User: How can a nanobody grip a site where greasy side chains on strands lie beside polar, partly charged loops? The target is a Verrucomicrobiota protein containing a putative pyridoxamine 5'-phosphate oxidase domain.

Target: MQTEDIRALLQAAPFKPFTVFTVSEKAYPVPHPDFAFLTPNGQMLIIARTDTGAVDLLDVPLIARIEVPARSARKR

Starting nanobody: QVQLVESGGGVVQTGDSLMLSCTVSGHTSNINANGWFRQTPRKQREFVAAIIVSTGYTIYGNSVKGRFTVSRDNAKNMVYLRMNSLKPEDTAVYFCAVLLGGRLNFDRAEKYAYWGQGTQVTVSS

Reply: It must cover the nonpolar surface while leaving polar groups with partners or water. Every structure and binding effect here is computed, not measured. Numbering runs sequentially along each chain, without an antibody scheme.

Initially, the binder's CDR2 lies against the target's F37, T39, M44, I46 and L57, while CDR3 covers D34 to F37 and I46 to A48. Mutations always belong to the binder, and each mutant is compared with the incumbent, the best design so far.

User: What would you expect from N32Q+L104V?

Reply: Expect stronger binding, probably; this becomes the incumbent. Q32 in CDR1 only grazes the target. In CDR3, the smaller V104 gives up target I46, I47 and a backbone hydrogen bond to D34, but reaches F37. Binder I59 and F106 now meet I46, which may compensate, though neither mutation can be credited alone.

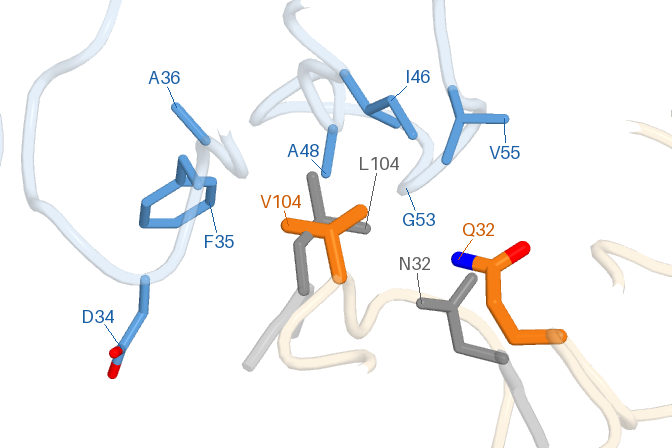
L104V+N32Q near target F35, I46 and V55, with old side chains gray, new ones orange and target residues blue. The close-ups each come from a single predicted structure, whose polar contacts are dashed; some don't hold up in repeat predictions, and the text doesn't count them.

User: If the incumbent acquires N105L+F106Y, which direction does binding move?

Reply: Downward, most likely. L105 presses against target D34, which asparagine only brushed, and Y106 keeps phenylalanine's contacts with F37 and I46. Leucine beside a carboxylate, or a hydroxyl against nonpolar surface, may be the cost.

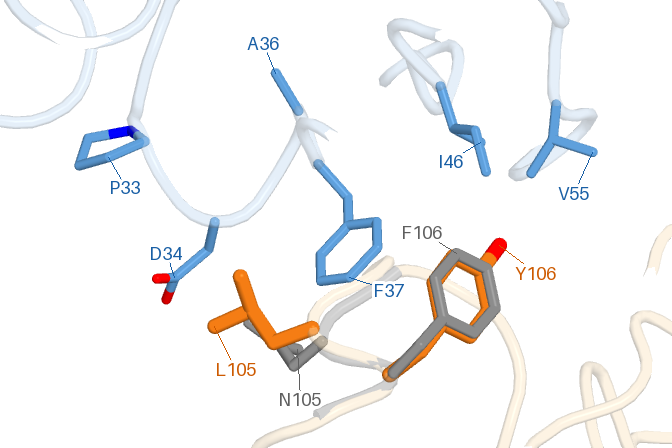
F106Y+N105L near target D34, F37 and I46.

User: Does the nanobody bind better with Y57D+D107L?

Reply: No, it is predicted to be far worse, with no reliable pose. Binder Y57 covered target M44, I46 and L57, a greasy patch that should suit aspartate poorly. D107's contact with target F37 may also matter.

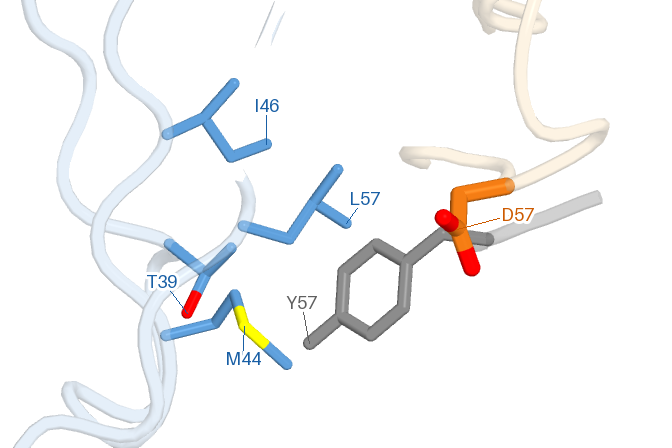
Y57D near target M44, I46 and L57.

User: What is your best estimate for I59Q+V104M?

Reply: It weakens binding greatly, by this estimate, and the placement becomes uncertain. Binder I59 sat against target F37, P40 and I46, where a polar amide seems unsuitable. Methionine lengthens the side chain facing F35 and A36, but its share is unclear.

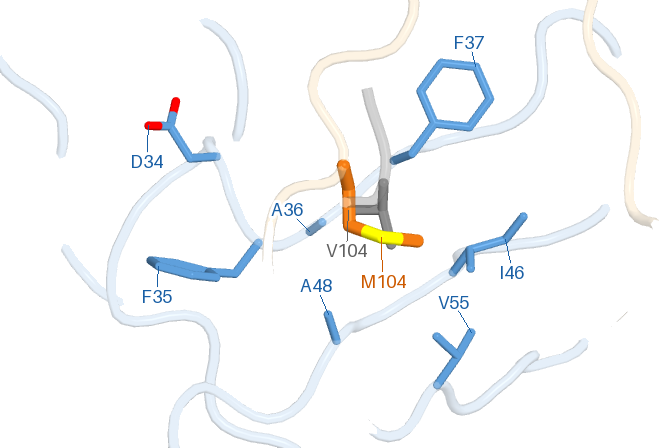
V104M near target F35, A36, F37 and A48.

User: Is G102E+F106L a gain, a loss or neutral?

Reply: A large predicted loss, without a dependable pose. Binder G102 skimmed target A48 and G53, and F106 lay on F37 and I46. Adding a charge or removing the aromatic ring could be responsible.

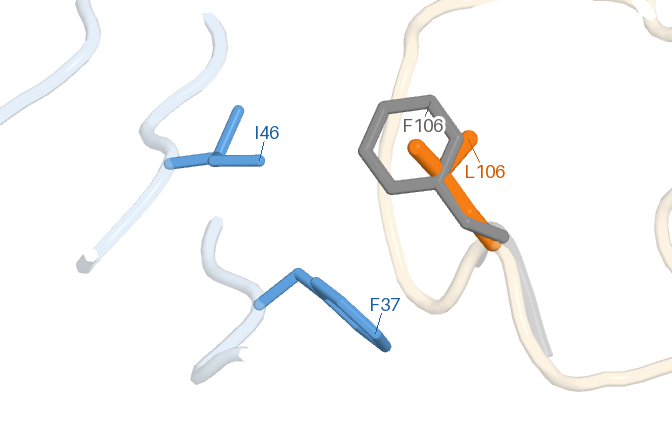
F106L laid onto the incumbent's pose, near target F37 and I46.

User: How does binding shift, if at all, with Y57R+V104H?

Reply: It shifts far downward in the prediction, and no clear pose emerges. Both mutations put polar groups on largely nonpolar target surface: Y57 covered M44, I46 and L57, and V104 covered F35 to F37 and A48.

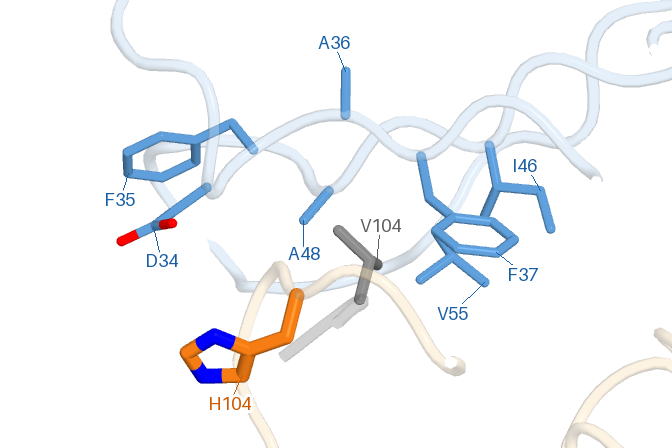
V104H laid onto the incumbent's pose, near target F35, F37 and A48.

User: What should I expect from G102S+V104M?

Reply: Expect roughly unchanged binding, so the incumbent stays. S102 picks up target F35, while M104 reaches I46, I47 and V55 and restores the backbone bond to D34. Binder I59 and F106 lose I46, perhaps cancelling those gains. Methionine can evidently fit, which casts suspicion on I59Q earlier.

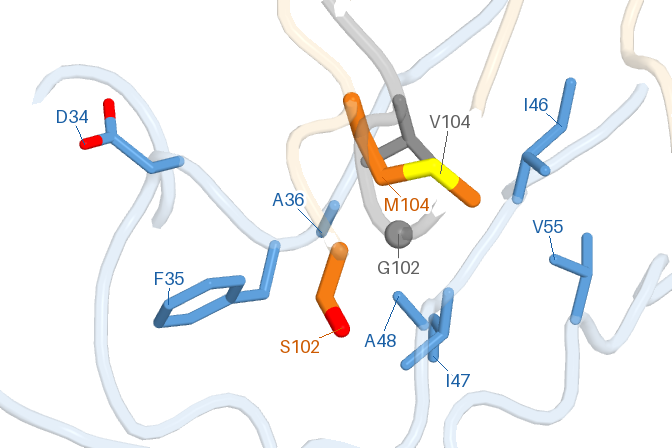
V104M+G102S near target D34, F35, I46 and V55.

User: Which way would I59V+F106H move binding?

Reply: Sharply downward, most likely, with no trustworthy pose. Both binder positions touched target F37 and I46. A shorter side chain and a more polar ring probably cover that surface poorly.

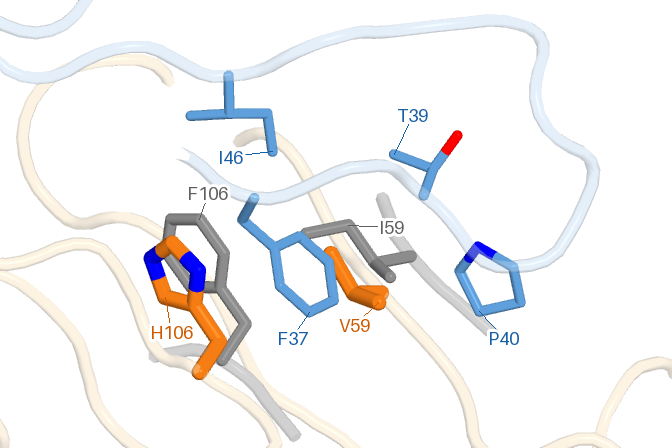
I59V+F106H near target F37, P40 and I46.

User: Is binding better with Y57V+I59L?

Reply: No, worse, as modelled. V57 merely brushes target L57, giving up tyrosine's contacts with M44 and I46. L59 keeps F37 but loses P40 and I46. Both remain hydrophobic, so size and shape seem to matter too.

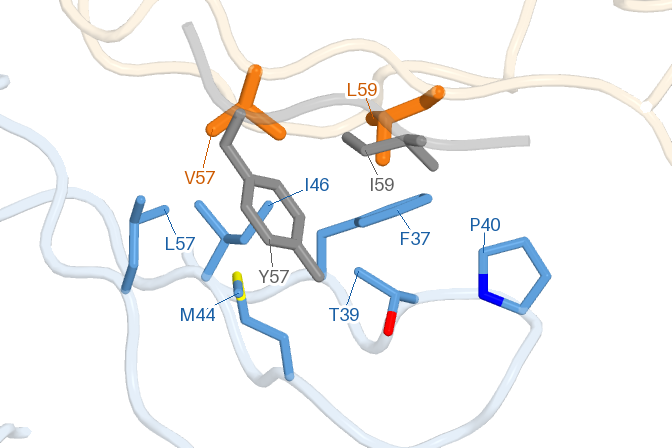
I59L+Y57V near target F37, M44, I46 and L57.

User: Does G102I strengthen, weaken or preserve binding?

Reply: It strengthens it, by this estimate, and is carried forward. Where glycine hardly touched anything, isoleucine rests on target F35, T50 and G53. Binder R103 and N105 settle against D34, and V104 regains its backbone bond there. This lone mutation plausibly fills empty space and steadies CDR3.

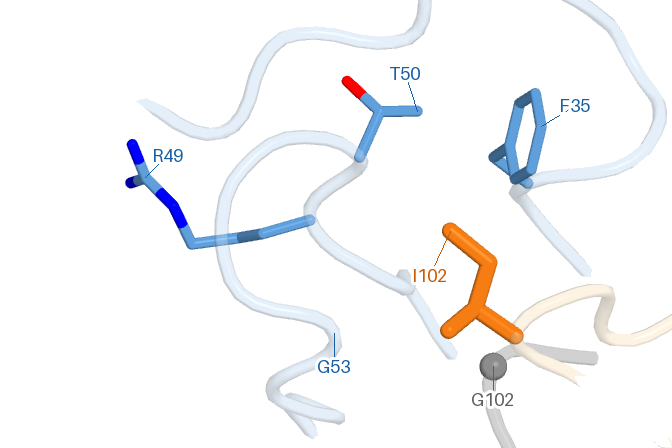
G102I near target F35, T50 and G53.

User: How would you label Q32L+V104Y?

Reply: A large computed loss, with no settled pose. Binder Q32 only grazed target V55, whereas V104 lay against F35, A36 and F37. Tyrosine may be too bulky there, though Q32L cannot be excluded.

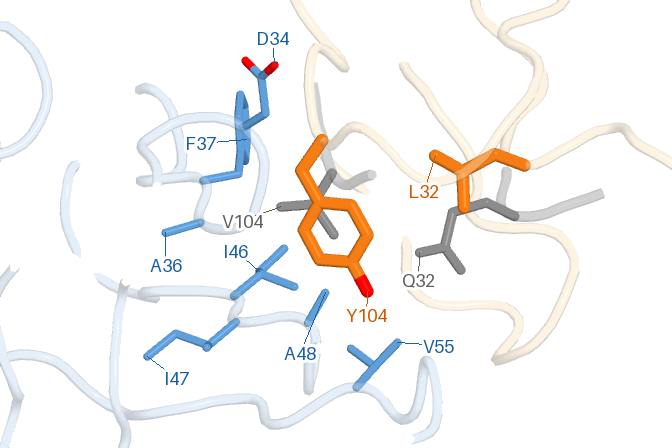
V104Y+Q32L near target A36, F37, I46 and V55.

User: Does binding shift with V104L+N105H?

Reply: It shifts upward in the prediction, giving a new incumbent. The restored L104 keeps valine's contacts and adds target I46, I47 and A48. H105 hydrogen-bonds to D34, as asparagine did, and framework residue N62 gains a bond to the backbone of target P40. Fuller packing is a plausible cause, but the mutations are not separated.

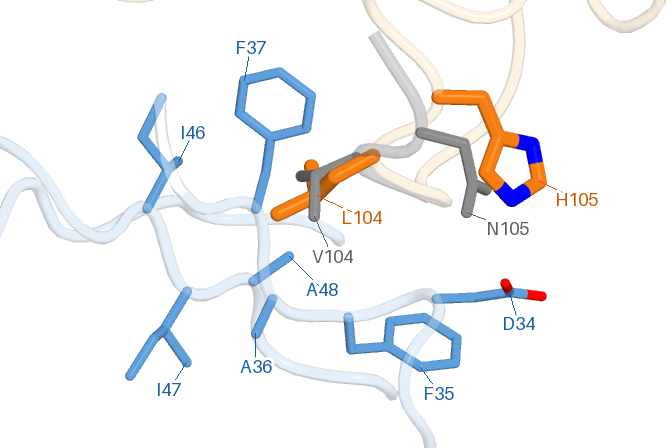
V104L+N105H near target D34, F37, I46 and A48.

User: What would you expect with I102A+F106W?

Reply: Expect much weaker binding. A102 keeps target F35 and T50 but loses G53. W106 adds I46 to its F37 contact, while binder I59 loses both, suggesting that the larger ring crowds its neighbor.

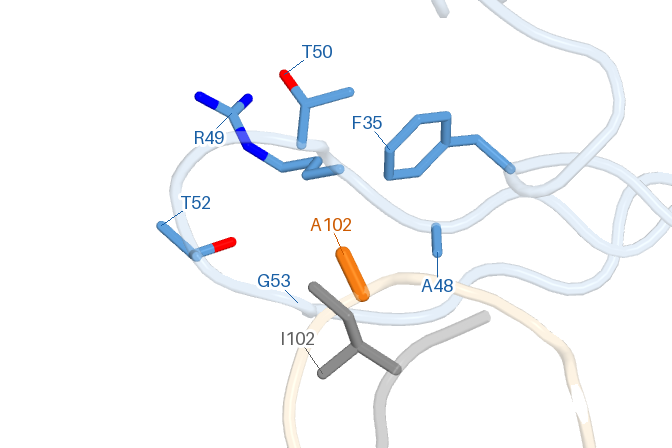
I102A near target F35, T50 and G53.

User: Where would I102N+H105N take binding?

Reply: Far downward, most likely. N102 hydrogen-bonds to the backbone of target T50 but leaves F35, and binder N62 loses P40. N105 still bonds to D34 and served in earlier incumbents, so the lost nonpolar packing at 102 is the likelier cause.

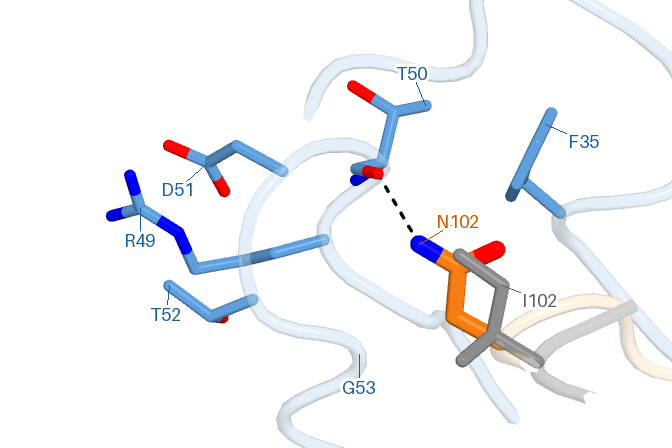
I102N near target F35, T50 and G53.

User: Does I52T make the nanobody bind better?

Reply: No, far worse by prediction, and the pose becomes unreliable. Binder I52 only brushes target I46 in the incumbent, so its contacts do not explain this. It may support the shape of CDR2.

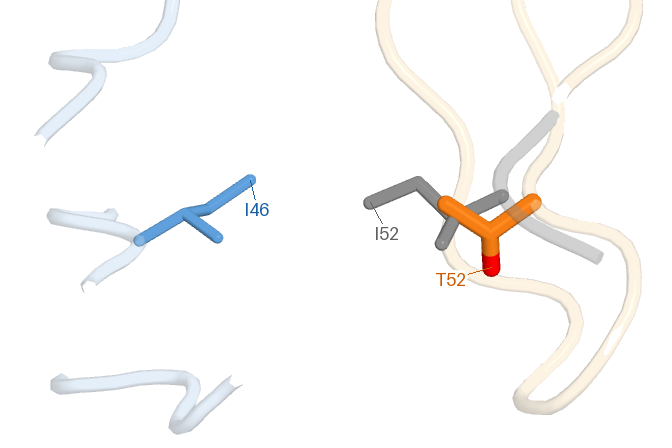
I52T laid onto the incumbent's pose, near target I46.

User: What is your estimate for S54V+F106A?

Reply: It weakens binding greatly, by this estimate, leaving no convincing pose. Binder S54 scarcely reached target V55, whereas alanine removes the ring that lay on F37, probably the more damaging change.

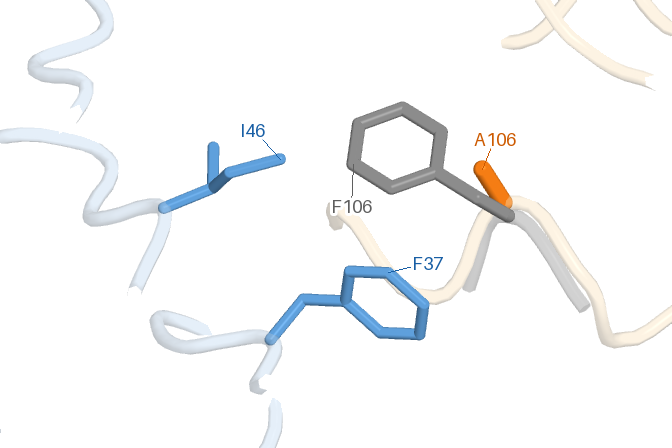
F106A near target F37 and I46.

User: Gain, loss or neutral for I102L+F106L?

Reply: A large predicted loss. L102 only skims target F35, T50 and G53, where isoleucine sat snugly, suggesting that branching matters. L106 still touches F37, but the hydrogen bonds from binder H105 to D34 and N62 to P40 disappear.

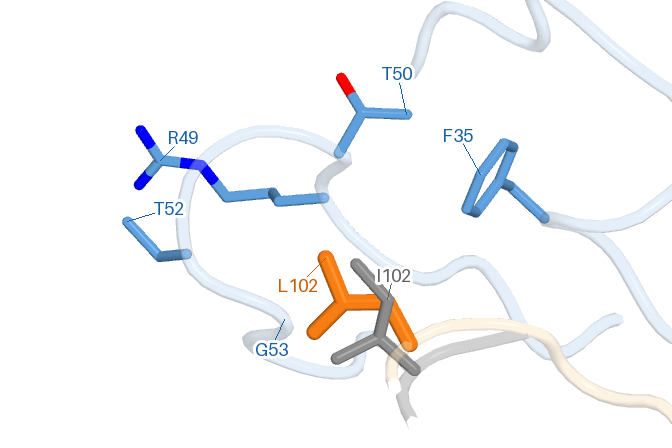
I102L near target F35, T50 and G53.

User: How does binding shift with I59E+F106Y?

Reply: It shifts steeply downward in the model, with no credible pose. Glutamate brings charge to where binder I59 met target F37, T39, P40 and I46. Y106 adds a hydroxyl near F37, but an earlier mutant carrying it kept its pose, which points toward I59E.

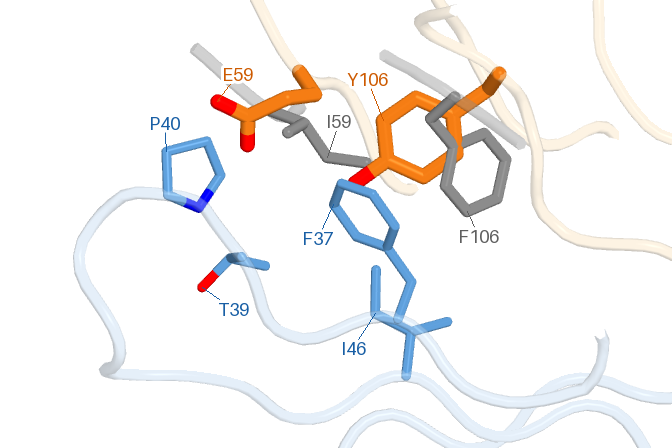
I59E+F106Y near target F37, P40 and I46.

User: What do you expect from I102G+A113D?

Reply: Expect much weaker binding. G102 gives up isoleucine's packing and only grazes target D34 and F35, while binder R103 loses F35 and N62 loses P40. Position 113 has no lasting target contact with either side chain, so undoing G102I is the likelier cause.

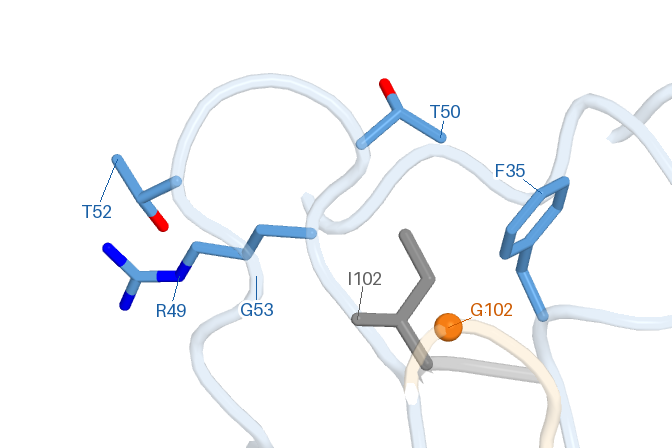
I102G near target F35, T50 and G53.

User: Which design comes out best overall?

Reply: The incumbent carrying N32Q+G102I+N105H, with position 104 back to leucine. It is predicted to bind far better than the start, with a confidently modelled interface.

Final nanobody: QVQLVESGGGVVQTGDSLMLSCTVSGHTSNIQANGWFRQTPRKQREFVAAIIVSTGYTIYGNSVKGRFTVSRDNAKNMVYLRMNSLKPEDTAVYFCAVLLGIRLHFDRAEKYAYWGQGTQVTVSS

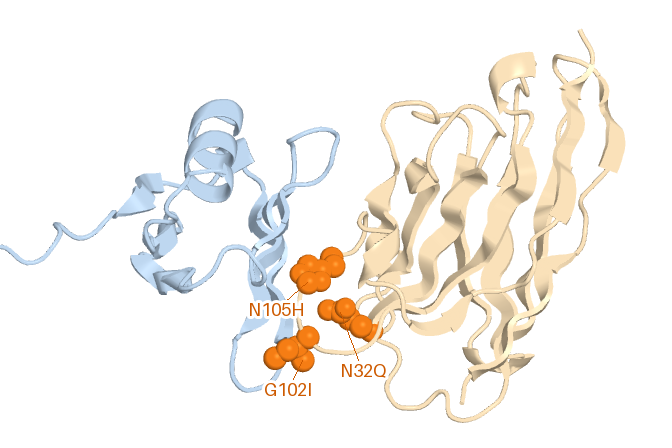
The whole final complex, with the target pale blue, the binder pale orange and side chains that differ from the start as orange spheres.

User: So what does this target want from a binder?

Reply: The predictions favor well-fitted nonpolar side chains with polar partners alongside. In CDR3, I102 fills the space by target F35, T50 and G53, L104 spans F35 to F37 and I46 to A48, and F106 lies on F37. In CDR2, they favor aromatic Y57 over target M44, I46 and L57, branched I59 against F37, P40 and I46, and keeping I52.

Target D34 takes a salt bridge from binder R103 and hydrogen bonds from H105 and the L104 backbone, while binder N62 bonds to the backbone of target P40.

The predictions disfavor charge or smaller side chains at 57 and 59, rings at 104, and replacing I102 or F106, even with similar residues. Most of those warnings come from paired mutations, so the evidence for individual positions is clearest at 52 and 102.